# Design review: a minibinder for a Roseobacteraceae DUF7716 domain-containing protein

Target: MRISDPTVISFTEMTLADLMASVETYDGDFLLAFTVNDDGTISDDVLVLETDTYSEVDDEYLEFKGRNYTWDVDLYTLQSIKNFAKHYEHSPSRETLVKDAKYYLEFDAFRPRPE

Starting binder: PSPKEVLKNFEKMLREEFGEEKEIKLQGRTLEIFVNEEEAIKVLEMLRKVVEELKKNGAEPIVHVYIIPEGGNYYIYIIIRKPKPGEPR

Folding the sequences together gives this model.
């Protein structure tokens, strides 16, 4: 089932970089929804979904501004990615955290260190 | 059981083994625990048993384990997930 009505779904637009920079401030059932560009790369523009409105929806996607967003990971998972990154860099750059997050979305594993 | 349910049960097992105040974080699909060497060995033994039980029940779990040394102790990160389509194991 596809969910394409944004008036039914509560979410916030942001960049993945901004999300990763502040992800530890999130407490609760939030999901990262992402979309894929035409070239197969994950877009930097993401949605943060409040799962109270999506707990009954599995493997669905959201159409927003002409793009299909899918969700796979919660924000606690993103927090764990950041915690892992901090073992290798005291203050990981925004670019590093985005790379870590995109790797996880693609491979369901932490990005290897060292590369 | 879902990967999240597996990790939640594993957290309960770890708290039964090491105590309720043990530094364990269950964050989404990831379990993190801070341990000394003896405890690290025990964590891995317990994880092996969990994986064996999942396989006996017909699951095909993929497990990632990251061990990071920290001042004579270790952070262990554990991810349990289902195989991706076409992935071996």
């Amino acid at each position: 089932m596809r969910i394409s009505d944004p008036t039914v779904i509560s979410f916030t637009e942001m960049t993945l970089a901004d999300l990763m920079a502040s992800v530890e401030t999130y407490d609760g059932d939030f999901l990262l929804a992402f979309t894929v560009n035409d070239d197969g790369t994950i877009s930097d523009d993401v949605l943060v979904l409040e799962t109270d409105t999506y707990s009954e929806v599995d493997d669905e996607y959201l159409e927003f501004k002409g793009r299909n967003y899918t969700w796979d990971v919660d924000l606690y998972t993103l927090q764990s990615i950041k915690n892992f990154a901090k073992h290798y860099e005291h203050s990981p750059s925004r670019e590093t955290l985005v790379k870590d997050a995109k790797y996880y979305l693609e491979f369901d594993a932490f990005r290897p260190r060292p590369e | 059981p879902s990967p999240k349910e597996v990790l939640k049960n594993f957290e309960k097992m770890l708290r039964e083994e090491f105590g309720e105040e043990k530094e364990i974080k269950l964050q989404g699909r990831t379990l993190e625990i801070f341990v000394n060497e003896e405890e690290a060995i025990k964590v891995l033994e317990m994880l092996r048993k969990v994986v064996e039980e999942l396989k006996k029940n017909g699951a095909e779990p993929i497990v990632h384990v990251y061990i990071i040394p920290e001042g004579g102790n270790y952070y262990i990160y554990i991810i349990i997930r289902k195989p991706k389509p076409g992935e071996p194991r």

Structures and outcomes here are all computed predictions, not laboratory measurements.

1. The first candidate mutates binder glycine 28 to tryptophan, tyrosine 77 to histidine and lysine 84 to arginine. Gly28 grazes target Asp74, Tyr76 and Thr77; Tyr77 touches target Phe84 and Phe110 and hydrogen-bonds to His87; Lys84 forms a salt bridge with target Asp108. Predicted binding deteriorates sharply. No reliable pose emerges, and no single mutation can be blamed.

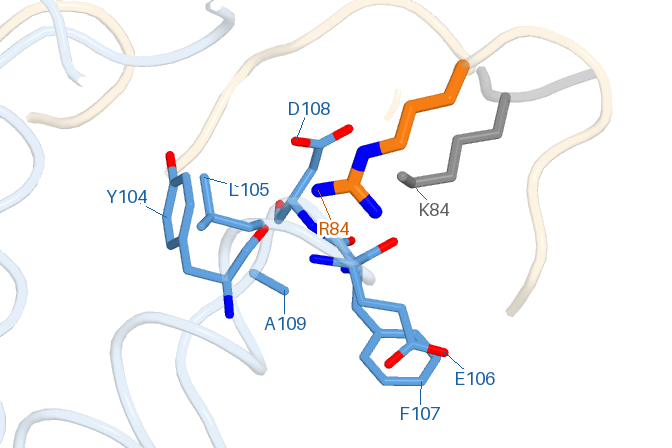
Lysine 84 to arginine on the earlier pose near target Glu106, Phe107 and Asp108, with the old side chain gray, the new orange and target residues blue. Each close-up shows one of several predicted models, with close polar atoms joined by dashes; a bond that most other predictions lack is treated as absent in the text.

2. Lysine 4 to valine, glutamine 27 to methionine and arginine 29 to isoleucine remove side chains that pair with target Asp74, Gln79 and Asn83, and Asp72 and Asp108, respectively. The predicted effect on binding is an improvement, making this the reference, the best design so far. Val4 has no lasting contact, Met27 still lies against target Tyr76 and Ser80, and Ile29 brushes Thr77 and Tyr104. The lost polar links appear dispensable, perhaps because exposed pairs compete with water.

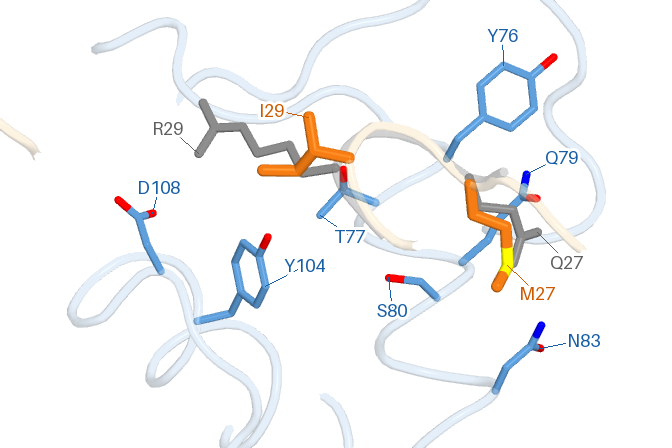
Glutamine 27 to methionine and arginine 29 to isoleucine, near target Tyr76, Thr77 and Ser80.

3. Tyrosine 66 to arginine, tyrosine 75 to glycine and tyrosine 77 to alanine replace rings covering target Phe84, His87 and Phe110. The binder is predicted to bind far worse. It finds no dependable pose, plausibly because so much aromatic surface is gone.

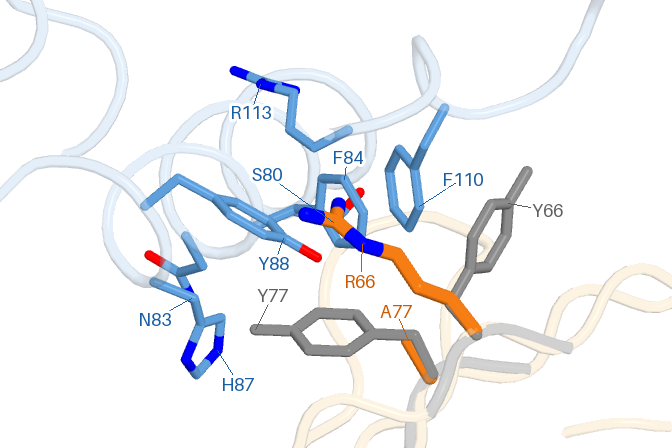
Tyrosine 77 to alanine and tyrosine 66 to arginine on the earlier pose, near target Phe84, His87 and Phe110.

4. Methionine 27 to glutamine restores the original residue beside target Tyr76 and Ser80. This greatly weakens the modelled interaction. Gln27 touches only Tyr76, and binder Thr30 loses its hydrogen bond to Ser80, suggesting a loosened hold on that helix.

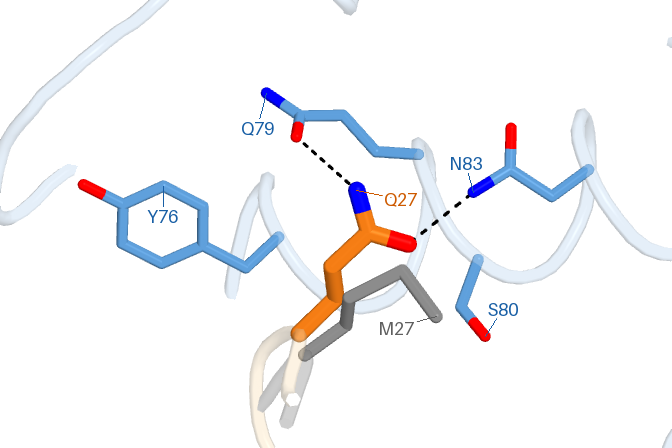
Methionine 27 to glutamine, near target Tyr76 and Ser80.

5. Methionine 27 to glutamine recurs with valine 4 to lysine and threonine 30 to valine. Val4 has no stable contact; Thr30 hydrogen-bonds to target Ser80 and touches Phe110. Predicted affinity stands above the reference's, and all three mutations carry forward. Lys4 grazes target Asp74, Gln27 bonds to Gln79, and Val30 rests on Ser80 and Phe110. Binder Ile29 gains a backbone hydrogen bond to target Thr77, and Glu32 bonds to Ser80 and Asn83. Nonpolar valine may suit Phe110, though Lys4 could also explain why glutamine now works.

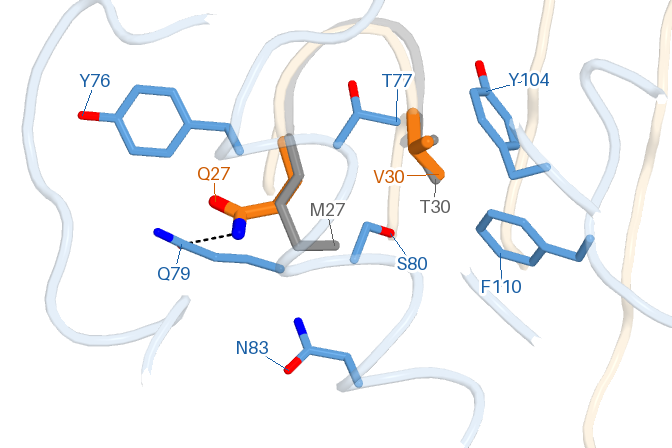
Methionine 27 to glutamine and threonine 30 to valine, near target Gln79, Ser80 and Phe110.

6. Tyrosine 66 to arginine alone replaces a ring that touches target Phe84 and Phe110 and hydrogen-bonds to Phe110's backbone. Computed binding falls far below the reference. Arg66 keeps those contacts, so they do not explain the loss; a flexible, charged chain may suit this aromatic pocket poorly.

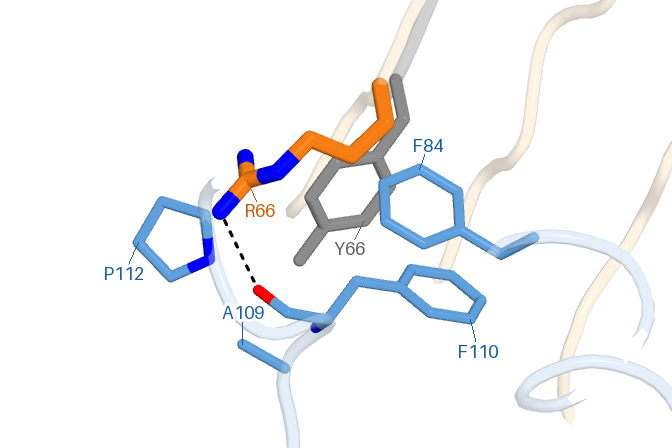
Tyrosine 66 to arginine, near target Phe84 and Phe110.

7. Glutamate 32 to aspartate, tyrosine 66 to phenylalanine and tyrosine 77 to alanine alter the link to target Ser80 and Asn83 and both rings on Phe84 and Phe110. The predicted effect is a large reduction in binding. In a different pose, Asp32 keeps its bonds, Phe66 meets target Tyr104 and Phe110, and Ala77 reaches only Phe110. The tyrosines probably help fix the orientation.

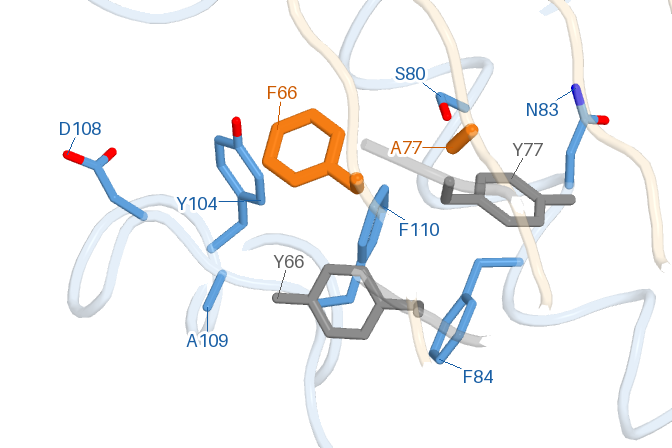
Tyrosine 77 to alanine and tyrosine 66 to phenylalanine, near target Phe84, Tyr104 and Phe110.

8. Tyrosine 77 to phenylalanine removes just the hydroxyl from a residue hydrogen-bonded to target His87. The binder ends up binding worse in the prediction. The ring still meets target Asn83, Phe84, His87 and Phe110, so the missing bond is the likely cost.

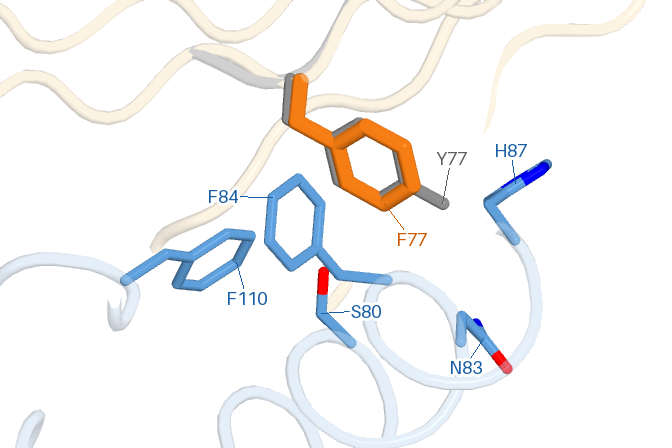
Tyrosine 77 to phenylalanine, near target Phe84, His87 and Phe110.

9. Glutamine 27 to histidine, tyrosine 77 to phenylalanine and arginine 81 to lysine change hydrogen-bond partners of target Gln79, His87 and the Asp108 backbone. Together they greatly weaken the predicted interaction. His27 bonds to target Ser80 and Lys81 adds a salt bridge to Asp108, but the His87 bond disappears, as do those from binder Ile29 and Glu32. The drop exceeds candidate 8's, suggesting the added mutations contribute.

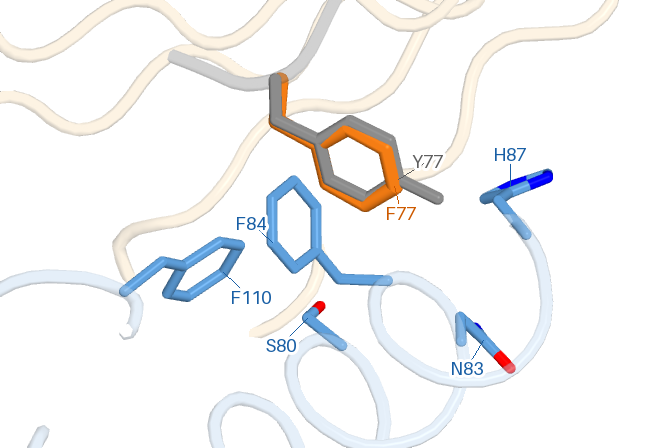
Tyrosine 77 to phenylalanine, beside target Asn83, Phe84 and His87.

10. Isoleucine 68 to valine, tyrosine 77 to histidine and arginine 81 to glutamate alter contacts with target Phe84, His87, Tyr88 and Asp108. Expected affinity stands far below the reference's. No credible pose forms; smaller side chains on the aromatics and an acid facing Asp108 are both plausible causes.

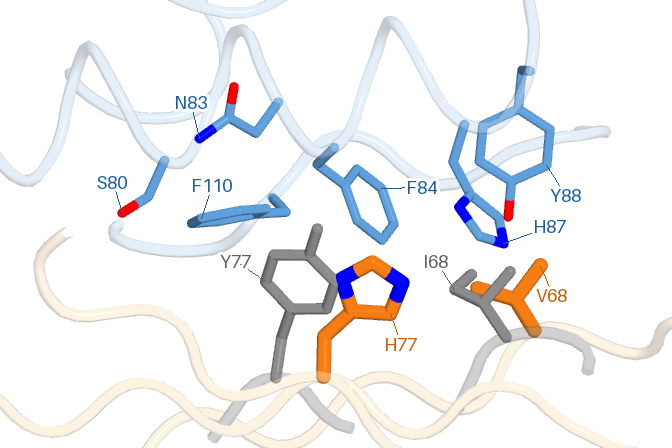
Tyrosine 77 to histidine and isoleucine 68 to valine, near target Phe84, His87 and Tyr88.

11. Isoleucine 29 to methionine changes a loop residue whose backbone bonds to target Thr77. Predicted binding improves, and this becomes the reference. The bond persists, while binder Gln27 gains contact with target Tyr76 and Lys84 with Phe107. An unbranched side chain may let the loop settle more easily.

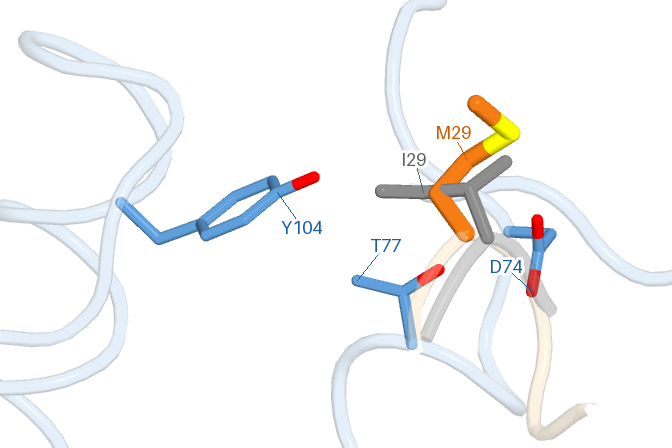
Isoleucine 29 to methionine, near target Asp74, Thr77 and Tyr104.

12. Methionine 29 to glutamate, glutamate 32 to arginine and isoleucine 68 to phenylalanine affect contacts with target Thr77, with Ser80 and Asn83, and with Phe84, His87 and Tyr88. The computed effect is a reduction in binding. Phe68 keeps its partners, Arg32 only skims Asn83, and Glu29 bonds to target Tyr104 but sits near Asp72 and Asp108, where repulsion may count against it.

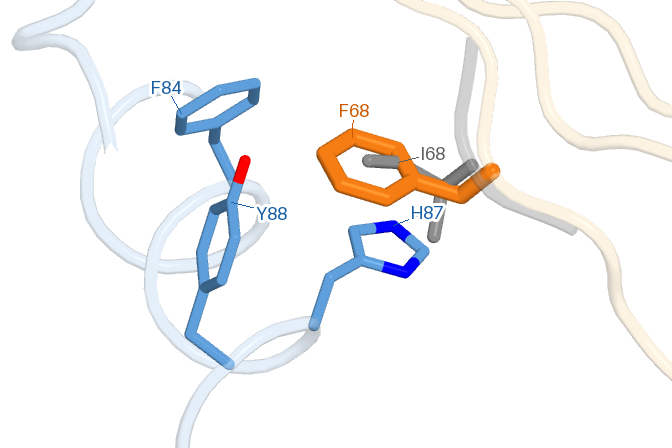
Isoleucine 68 to phenylalanine, near target Phe84, His87 and Tyr88.

13. Glycine 28 to asparagine, arginine 81 to alanine and lysine 84 to histidine replace a residue grazing target Asp74 and two basic residues holding Asp108. The binder is expected to bind much worse. Asn28 meets Asp74, Ala81 scarcely reaches Asp108, His84 disengages, and Met29 loses its backbone bond. Binder Arg89 bridges to target Asp72 and Asp108, apparently without compensating.

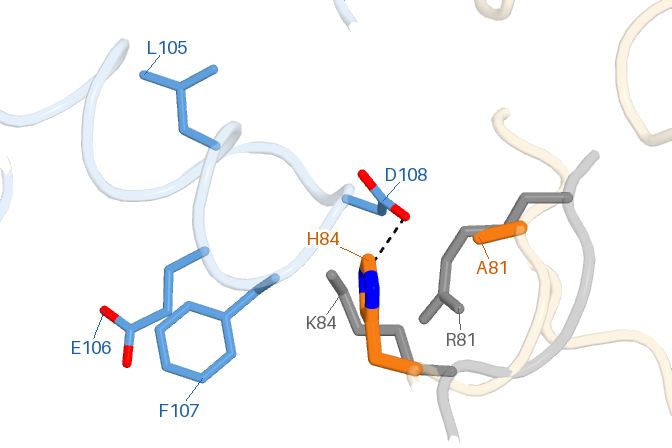
Lysine 84 to histidine and arginine 81 to alanine, near target Phe107 and Asp108.

14. Tyrosine 66 to alanine, tyrosine 75 to histidine and isoleucine 79 to asparagine replace residues lying against target Phe84, His87, Ala109 and Phe110. They severely weaken the modelled interaction. His75 bonds to His87, but neither Ala66 nor Asn79 reaches Phe110, whose lost cover probably matters more.

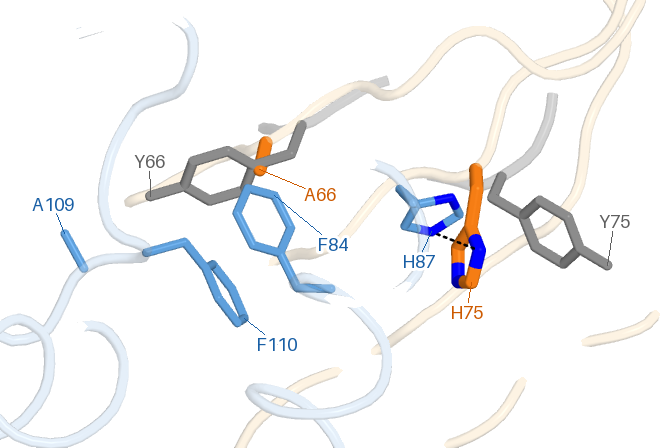
Tyrosine 66 to alanine and tyrosine 75 to histidine, near target Phe84, His87 and Phe110.

15. Valine 30 to threonine, tyrosine 66 to asparagine and lysine 84 to isoleucine change two residues on target Phe110 and one on Phe107 and Asp108. Predicted affinity stands far below the reference's. The pose shifts: Thr30 bonds to Phe110's backbone, Asn66 to target Tyr88 and the Arg113 backbone, and Ile84 lets go. These new bonds seem poor substitutes for the ring and salt bridge.

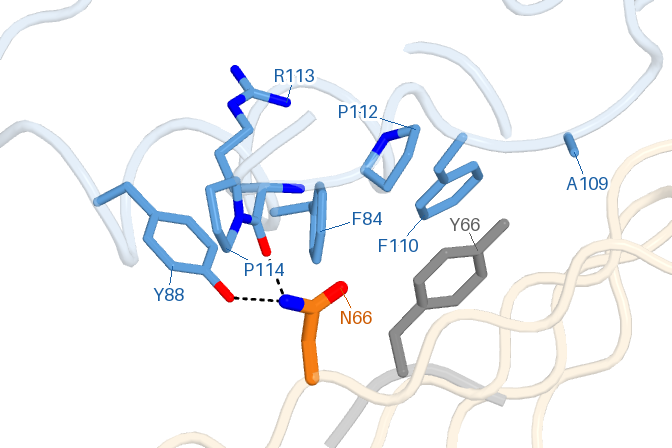
Tyrosine 66 to asparagine, near target Phe84, Tyr88 and Arg113.

16. Glutamine 27 to tyrosine, tyrosine 66 to methionine and tyrosine 77 to methionine replace hydrogen-bond partners of target Gln79, Phe110 and His87. Computed binding deteriorates steeply. No trustworthy pose results, hinting that nonpolar bulk cannot replace the tyrosines, although Tyr27 may share the blame.

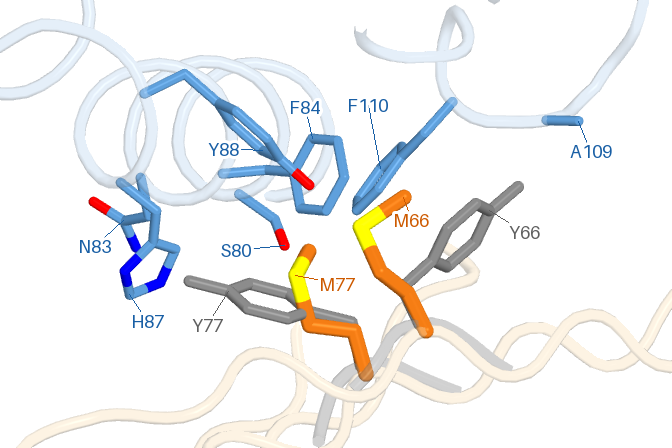
Tyrosine 77 to methionine and tyrosine 66 to methionine on the earlier pose, near target Phe84, His87 and Phe110.

17. Glycine 28 to threonine, tyrosine 75 to methionine and arginine 81 to tyrosine alter residues beside target Asp74, His87 and Asp108. The predicted effect is a large loss of binding. Thr28 bonds to Asp74 and Met75 still touches His87, but Tyr81 makes no bond to Asp108 and binder Lys84 loses its salt bridge. The weaker hold on that loop may be responsible.

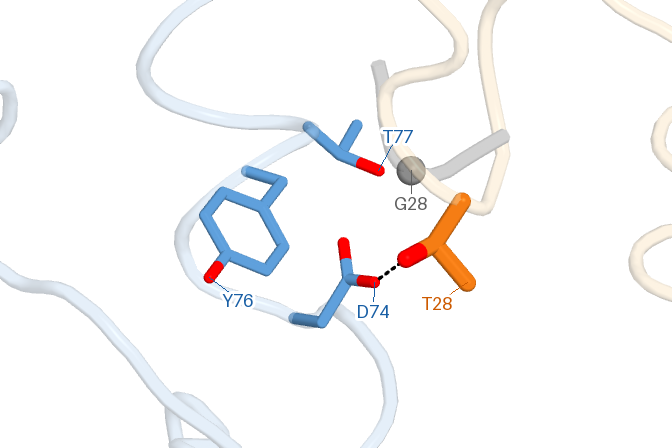
Glycine 28 to threonine, near target Asp74, Tyr76 and Thr77.

18. Methionine 13 to leucine and arginine 48 to lysine, at helix positions without lasting target contacts, accompany glutamate 32 to serine, which replaces the partner of target Ser80 and Asn83. The binder is predicted to bind about as well as before, and the reference stays. Ser32 loses both bonds, but binder Gln27 picks them up, which probably compensates.

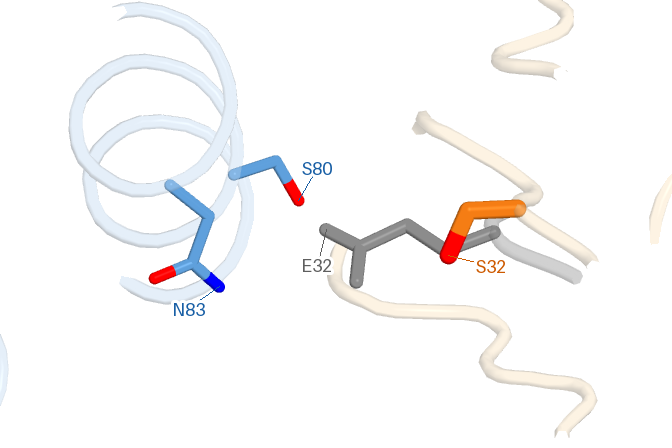
Glutamate 32 to serine, near target Ser80 and Asn83.

The best design is candidate 11, predicted to bind far better than the start. Its net mutations are arginine 29 to methionine and threonine 30 to valine.

Final binder: PSPKEVLKNFEKMLREEFGEEKEIKLQGMVLEIFVNEEEAIKVLEMLRKVVEELKKNGAEPIVHVYIIPEGGNYYIYIIIRKPKPGEPR

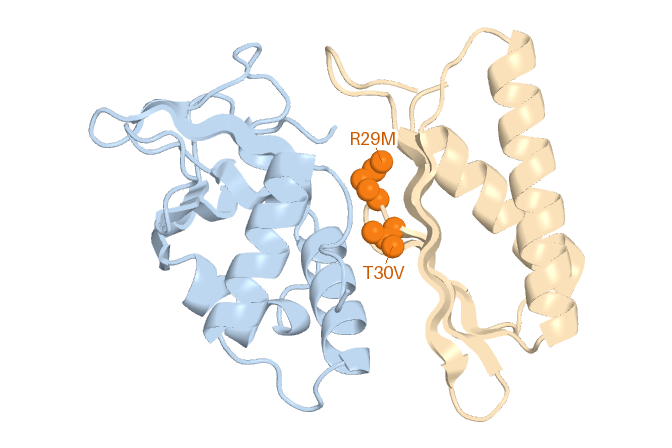
The final complex, target pale blue and binder pale orange, with side chains that differ from the start as orange spheres.

The predictions favor a binder sheet that covers target Phe84, His87, Tyr88 and Phe110. Tyrosine is preferred at binder positions 66 and 77, each offering a ring and a hydrogen bond, as single mutations support. Evidence from combined mutations favors keeping nonpolar Val30, Ile68 and Ile79 and aromatic Tyr75 around them, with basic Arg81 and Lys84 facing target Asp108.

At the other edge, the predictions favor Met29 over isoleucine, and Gly28 beside it, though glycine is never changed alone. Gln27 works in the company of Lys4 and Val30, while Glu32 appears replaceable. They disfavor acids near target Asp72 and Asp108, a charge at binder position 66, and trading the central aromatic packing for extra polar contacts.